# Designing a nanobody against a Streptomyces RelE family toxin

A surface that mixes leucines and valines with arginines and glutamates poses a chemical problem: a binder has to cover the greasy side chains without stranding the charged ones away from water. Such a site, built from helices and strands, lies on this target, a RelE family toxin from a type II toxin-antitoxin system of Streptomyces.

Target sequence: MPLVLSRAAARALQRLERSDAREHARIREHLAEIEADPTGRHSTALVHLRGRRSRCGAWRLMYDLGDPIRVRTISHRRNAYAQKG

Starting nanobody: QVQLVESGGSLVQPGGSLRLSCAASGRSFSSYAMGWFRQAPGKEREFVAAINRRGNYTNYADSAKGRFTLSRDNTKNTVYLQMNSLKPDDTAVYYCAAILFMTEDDEESLADYWGQGTQVTVSS

In silico complex, binder last:
Amino acid sequence: MPLVLSRAAARALQRLERSDAREHARIREHLAEIEADPTGRHSTALVHLRGRRSRCGAWRLMYDLGDPIRVRTISHRRNAYAQKG
Amino acid sequence: QVQLVESGGSLVQPGGSLRLSCAASGRSFSSYAMGWFRQAPGKEREFVAAINRRGNYTNYADSAKGRFTLSRDNTKNTVYLQMNSLKPDDTAVYYCAAILFMTEDDEESLADYWGQGTQVTVSS
Repeated sequence: MPLVLSRAAARALQRLERSDAREHARIREHLAEIEADPTGRHSTALVHLRGRRSRCGAWRLMYDLGDPIRVRTISHRRNAYAQKG
Repeated sequence: QVQLVESGGSLVQPGGSLRLSCAASGRSFSSYAMGWFRQAPGKEREFVAAINRRGNYTNYADSAKGRFTLSRDNTKNTVYLQMNSLKPDDTAVYYCAAILFMTEDDEESLADYWGQGTQVTVSS
């Protein structure tokens, strides 16, 4: 199932590339994991029908199942927790 | 690191067909989605088509739907754009791009690598 990034997720990934190349690489690998297995052990269902959350270290990736899979946000745990998202 | 080289651009008559190729060298070709963009004289560069890294999902601009077919061969590290029913409005330099993940807006600014371009001219 193909994966696409929202504008917000893409910008977050671009910012991460500039600020922390190792974390950027880890997030890239995790996006590939989501694309390959979107509902696997790494993933938690959210309240709304198609919503999923996945964690990569201190980062949270929120995405919606579909054709394509849409990654809504990529955020640091501290920021995601503070936003009650 | 990926280097991209387009080929196959030519002068063709309206209604003709042309197949563009984009050969990639370097590692990790199969890790990228691949896209084609084009820029006509006096116009901004525009999206034409993209294919995901596995080759099982494609997206086409409205101007390309039904006439162009994008495919990839990961064993040859090559992407192909088959262009049929060509029109004068298809005249442009065509660029191949490697994109880590496709975006919902087909944003060219997220492409990691670009080719040099190949000229397609459709003249009556």

All structures and binding outcomes here come from computed predictions, not measurements. Numbering runs sequentially along each chain, without an antibody scheme. Residues are the binder's unless identified as the target's.

## The CDR loops

The starting nanobody, which has no reliable placement on the target, is the initial working design. The first design puts glutamate in place of Phe101 and isoleucine in place of Met102, in CDR3, where no contacts can yet be assigned. It is predicted to bind worse, and its placement stays uncertain.

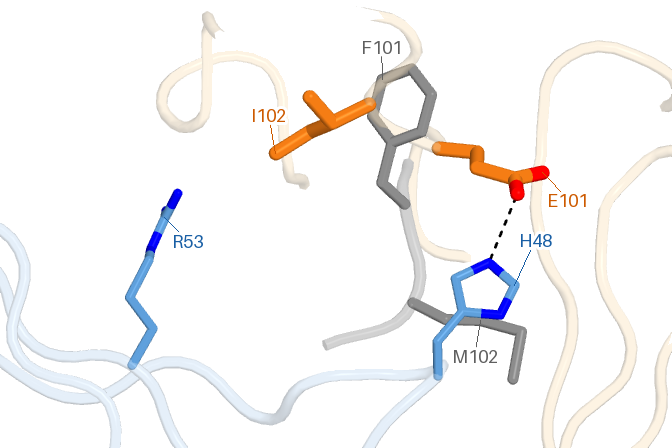
Glu101 and Ile102 near target His48 and Arg53, with the old binder laid onto the new pose, old side chains gray, new ones orange and target residues blue. These views use one predicted model apiece and draw its polar contacts as dashes; some don't hold up in repeat predictions, and the text doesn't count them.

Next come serine in place of Tyr32, in CDR1, and arginine in place of Phe101, both aromatics without known partners. Predicted binding is reduced, with no dependable structure to say why.

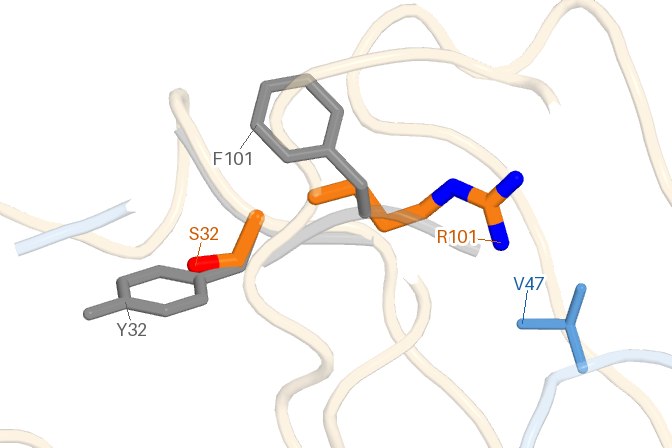
Ser32 and Arg101 near target Val47, with the old binder overlaid on the new pose.

Glycine in place of Arg54 removes a CDR2 charge, while phenylalanine in place of Leu110 enlarges a CDR3 side chain. The pair is predicted to be harmful, and the contacts remain undefined.

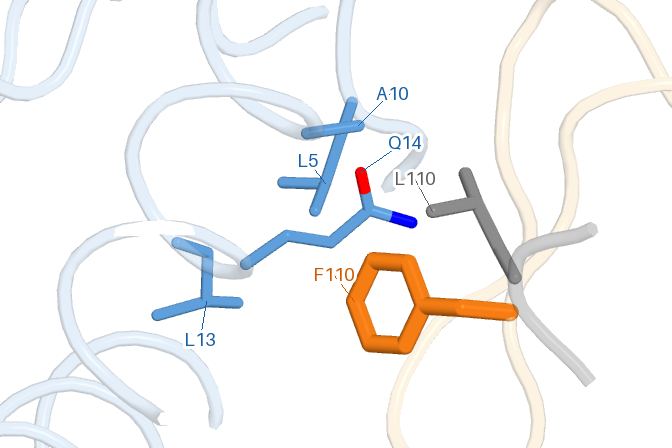
Phenylalanine in place of Leu110, with target Leu5, Ala10, Leu13 and Gln14.

Within CDR2, lysine in place of Arg53 keeps a charge and serine in place of Tyr57 removes a ring. This design is predicted to bind worse and finds no settled position.

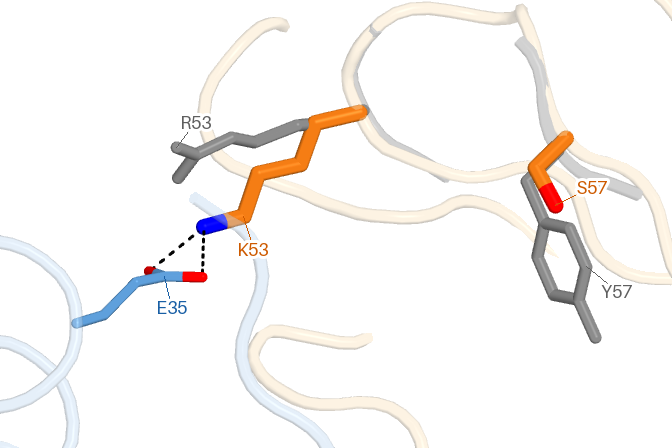
Lys53 and Ser57 near target Glu35, with the old binder overlaid on the new pose.

Leucine in place of Arg54 and glutamine in place of Glu104 each remove a charge. Predicted binding is reduced, and the model is too uncertain to explain it.

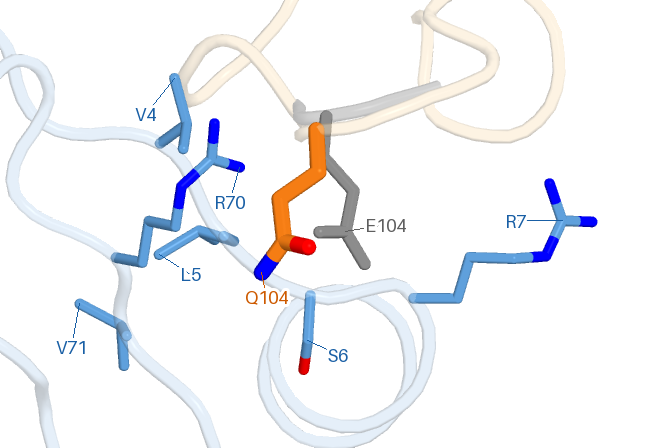
Glutamine in place of Glu104, with target Leu5, Ser6 and Arg70.

Phenylalanine in place of Leu110 returns, now with tyrosine in place of Asp112. The edits are predicted to be helpful, and this becomes the working design. A defined complex appears, with Phe110 against target Ala10 and Arg11, and Tyr112 against target Gln14 and Glu17. The rings probably cover this helical surface, and losing aspartate may ease repulsion from target Glu17, but neither edit is tested alone.

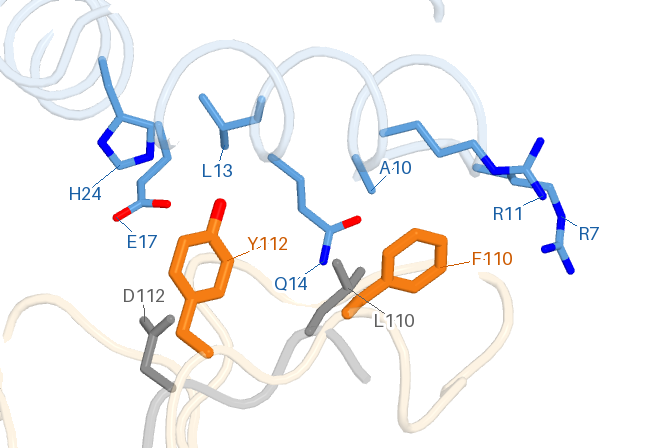
The new Phe110 and Tyr112, with target Ala10, Arg11, Gln14 and Glu17.

## Around the target's N-terminal strand

The next design has threonine in place of Tyr32, which grazes target Arg28, and phenylalanine in place of Tyr57, which rests on target Pro2, Val4 and Pro68. It is predicted to bind worse. Both positions keep their contacts, but Phe101 leaves target Leu3 and Tyr112 leaves target Gln14, suggesting a shift in how CDR3 sits.

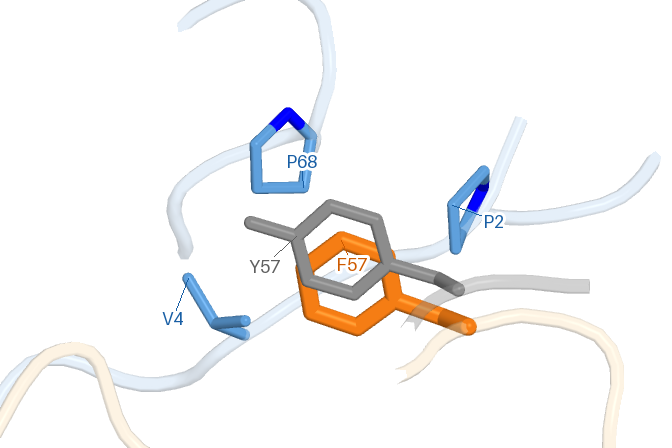
Phenylalanine in place of Tyr57, with target Pro2, Val4 and Pro68.

Lysine goes in place of Asn52, which just reaches target Pro2 and Glu35, and histidine in place of Ser109, whose backbone hydrogen-bonds to target Gln14. Predicted binding is greatly reduced, and the complex loses its definition. Either larger side chain may crowd the interface.

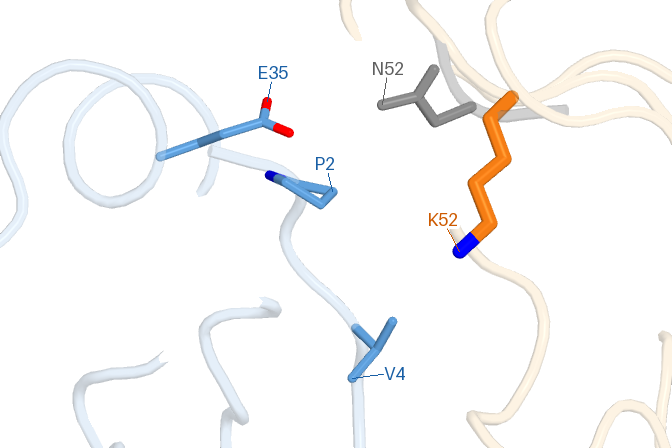
Lysine in place of Asn52, with target Pro2, Val4 and Glu35.

Glutamine in place of Tyr57, the ring on the target's prolines, comes with phenylalanine in place of Glu104. That glutamate bonds backbone to backbone with target Leu5, lies against target Ser6 and forms a salt bridge with target Arg70. The edits are predicted to be very harmful, leaving no reliable placement. Losing ring packing and a charge pair together is a plausible cause.

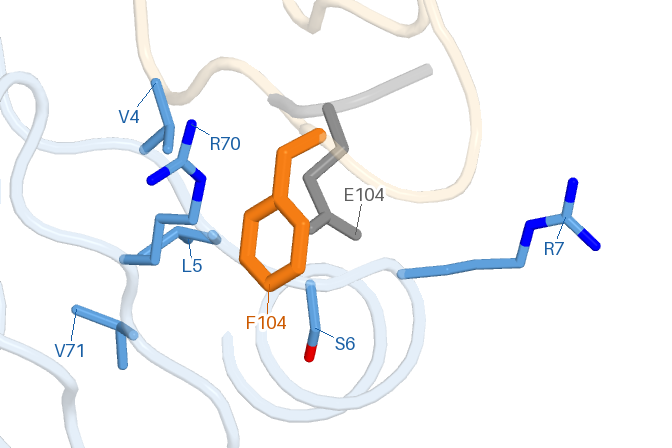
Phenylalanine in place of Glu104, with target Leu5, Ser6 and Arg70.

Another design puts tyrosine in place of Phe101, which sits among target Leu3, Leu5 and Leu31, and glutamate in place of Phe110, which covers target Ala10 and Arg11. It is predicted to bind far worse, with no clear arrangement. A hydroxyl may be costly to bury among leucines, and glutamate probably cannot replace the ring's packing, even beside an arginine.

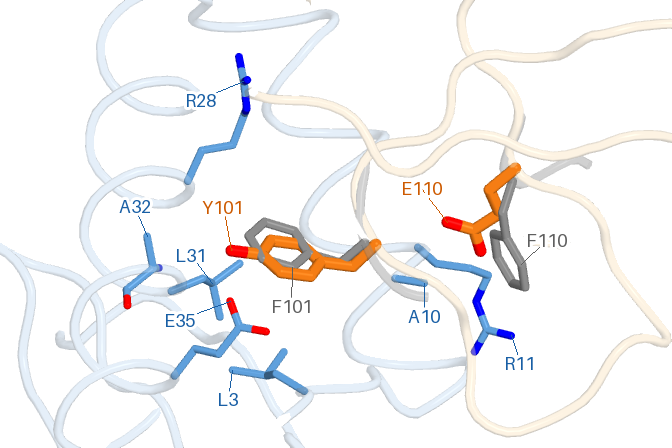
The new Tyr101 and Glu110, with target Leu3, Ala10, Arg11 and Leu31.

Proline in place of Tyr57, beside the target's N-terminus, accompanies lysine in place of Leu100, which contacts target Leu13 and Arg28. Predicted binding is sharply reduced, and the placement becomes uncertain. Lysine would bring positive charge toward an arginine, while proline may distort CDR2.

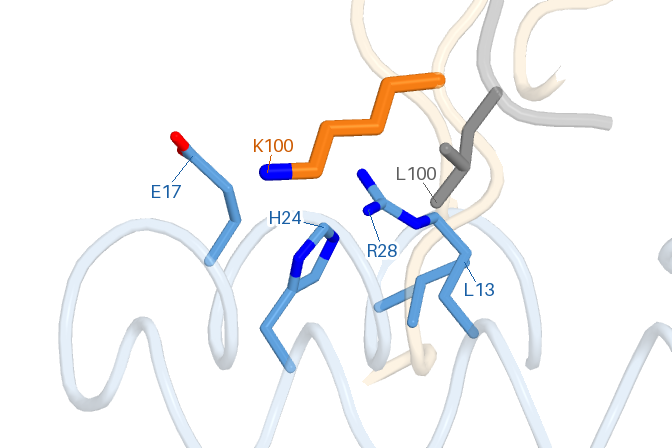
Lysine in place of Leu100, laid onto the earlier design's pose, with target Leu13 and Arg28.

Valine in place of Glu104, the partner of target Leu5, Ser6 and Arg70, is a single edit. It is predicted to be harmful. The backbone bond to target Leu5 survives, but the packing and salt bridge vanish, so the glutamate side chain appears to contribute in its own right.

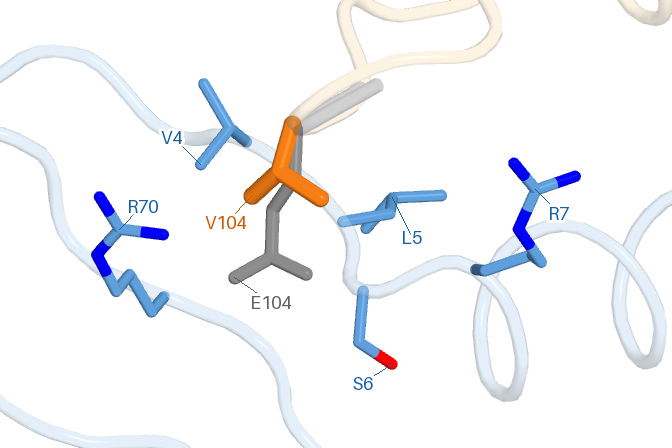
Valine in place of Glu104, with target Leu5, Ser6 and Arg70.

## The helical face and the proline patch

Alanine in place of Phe110 takes a ring off target Ala10 and Arg11, and glutamate in place of Tyr112 takes another off target Gln14 and Glu17. The design is predicted to bind worse. Ala110 only brushes target Gln14, and Glu112 lies against the like-charged target Glu17. Lost packing and repulsion could both contribute.

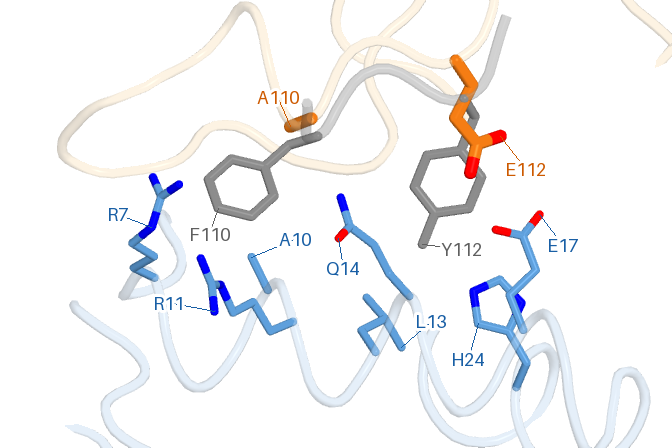
The new Ala110 and Glu112, with target Ala10, Arg11, Gln14 and Glu17.

Arginine in place of Tyr57 changes only the residue covering target Pro2, Val4 and Pro68. Predicted binding is greatly reduced, and no trustworthy complex remains. Prolines stack well against aromatic rings, and a flexible, charged side chain probably suits this nonpolar patch poorly.

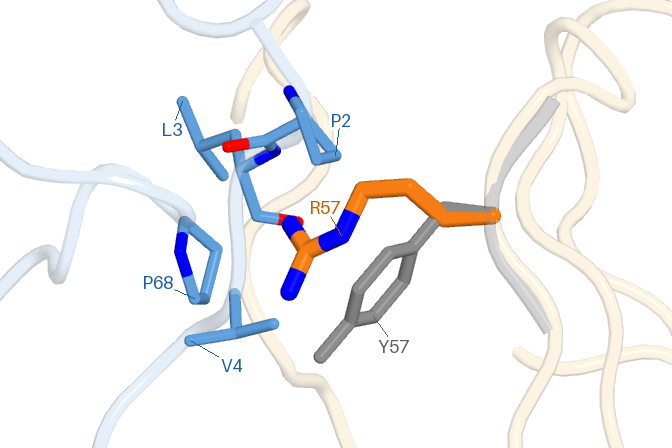
Arginine in place of Tyr57, laid onto the earlier design's pose, with target Pro2, Val4 and Pro68.

Isoleucine goes in place of Phe101, among the target's leucines, with threonine in place of Phe110, over target Ala10 and Arg11. Together they are predicted to be harmful. Ile101 holds target Leu5 and Leu31 but not Leu3, Thr110 hardly reaches target Ala10, and Tyr112 slips off target Gln14. Thinner coverage of the helix is a likely cost.

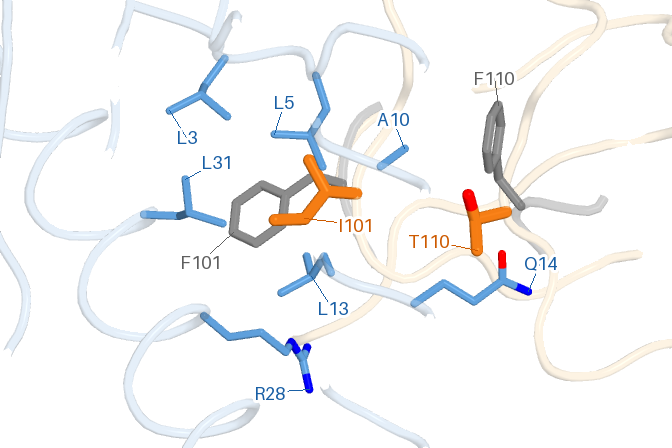
The new Ile101 and Thr110, with target Leu3, Leu5, Ala10 and Leu31.

Alanine in place of Met102 shortens a residue that leans on target Val4 and pairs with the backbone of target Leu5. With it comes asparagine in place of Ser109, the hydrogen-bond partner of target Gln14. This design is predicted to bind far worse and cannot be placed reliably. Lost methionine packing or an altered loop shape may be responsible.

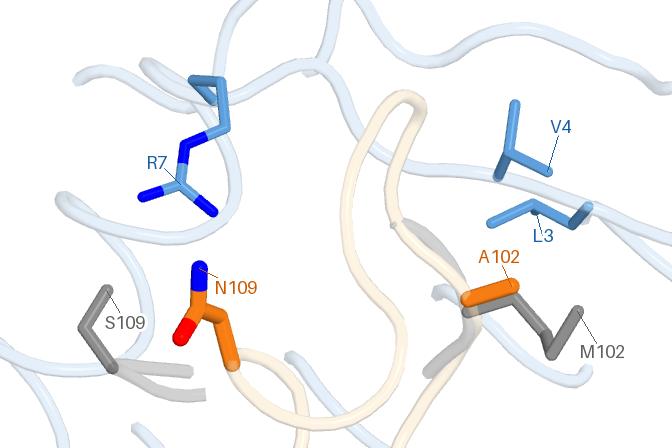
The edits to Ala102 and Asn109, with target Leu3, Val4 and Arg7.

Isoleucine in place of Phe101, at the target's leucine cluster, now comes with lysine in place of Tyr112, which lies on target Gln14 and Glu17. Predicted binding is greatly improved, and both edits enter the working design. Ile101 settles against target Leu5 and Leu13, Lys112 forms a salt bridge with target Glu17, and the unedited Arg54 gains one with target Glu35. Charge pairing is a likely reason, consistent with the poorer prediction for the design carrying Glu112, although isoleucine's share cannot be separated.

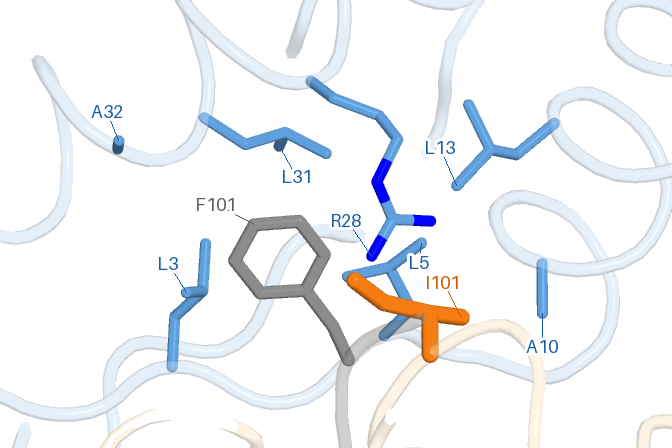
Isoleucine in place of Phe101, with target Leu3, Leu5, Leu13 and Leu31.

## The rim of the interface

Valine in place of Thr103 swaps a hydroxyl for a methyl group in light contact with target Val4, Leu5 and Ala10. The edit is predicted to be helpful and is carried forward. Those light contacts persist, while Tyr57 loses its packing against target Val4. The contacts do not explain the gain, though valine may better suit the nonpolar surroundings.

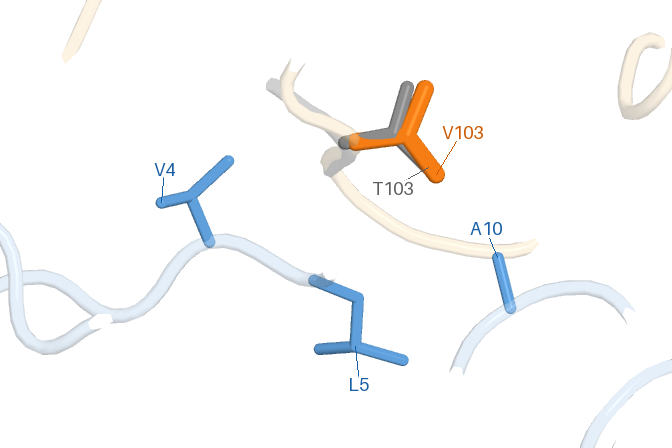
Valine in place of Thr103, with target Val4, Leu5 and Ala10.

Threonine goes in place of Asn56, which skims target Pro2, and tyrosine in place of Glu107, which has no lasting target contact. Predicted binding is essentially unchanged, so the working design stays as it is. Neither new residue engages the target steadily. Tyr57 and Met102 gain packing against target Val4, while Asp106 loses packing against target Arg7 and a salt bridge with target Arg11, changes that may cancel.

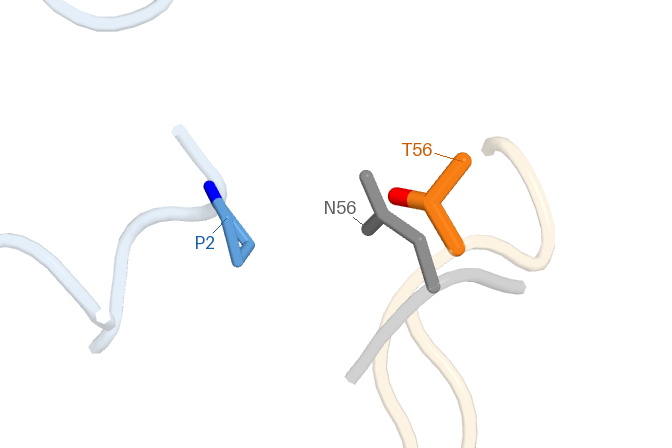
Threonine in place of Asn56, with target Pro2.

## The whole interface

The best design carries Ile101, Val103, Phe110 and Lys112. It has a confidently modelled interface and is predicted to bind far better than the starting nanobody.

Final sequence: QVQLVESGGSLVQPGGSLRLSCAASGRSFSSYAMGWFRQAPGKEREFVAAINRRGNYTNYADSAKGRFTLSRDNTKNTVYLQMNSLKPDDTAVYYCAAILIMVEDDEESFAKYWGQGTQVTVSS

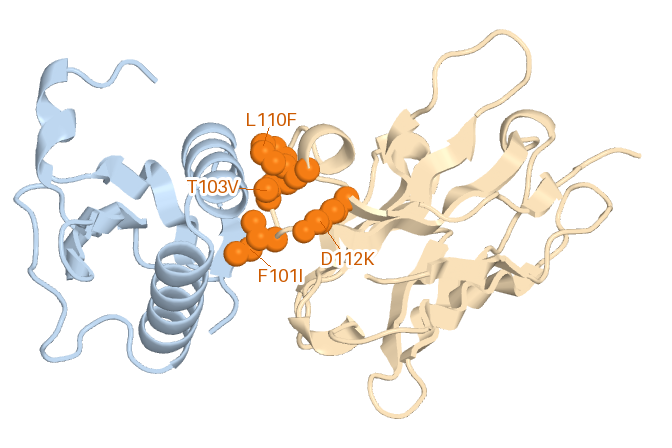
The final complex, with the target pale blue, the binder pale orange and side chains that differ from the start as orange spheres.

The predictions favor a CDR3 with a nonpolar core: Leu100 and Ile101 against target Leu13, with Ile101 also on target Leu5, valine over threonine at 103, and Phe110 spread across target Arg7, Ala10, Arg11 and Gln14. In CDR2, they favor tyrosine at 57 over target Pro2 and Pro68. Backbone hydrogen bonds position the modelled loops, from Met102 and Glu104 to target Leu5, Ser109 to target Gln14, and Ser31 and Leu100 to target Arg28.

Around this core, the favored charges complement the target's. Lys112 meets target Glu17, Arg54 meets target Glu35, Glu104 meets target Arg70, and Asp105 and Asp106 meet target Arg7, with Asp106 also reaching target Arg11.

The clearest things to avoid, each predicted harmful alone, are arginine at 57 and valine at 104. Paired edits also argue, less directly, against small or acidic residues at 110, an acid at 112, lysine at 100, tyrosine at 101, alanine at 102 and larger side chains at 52 and 109.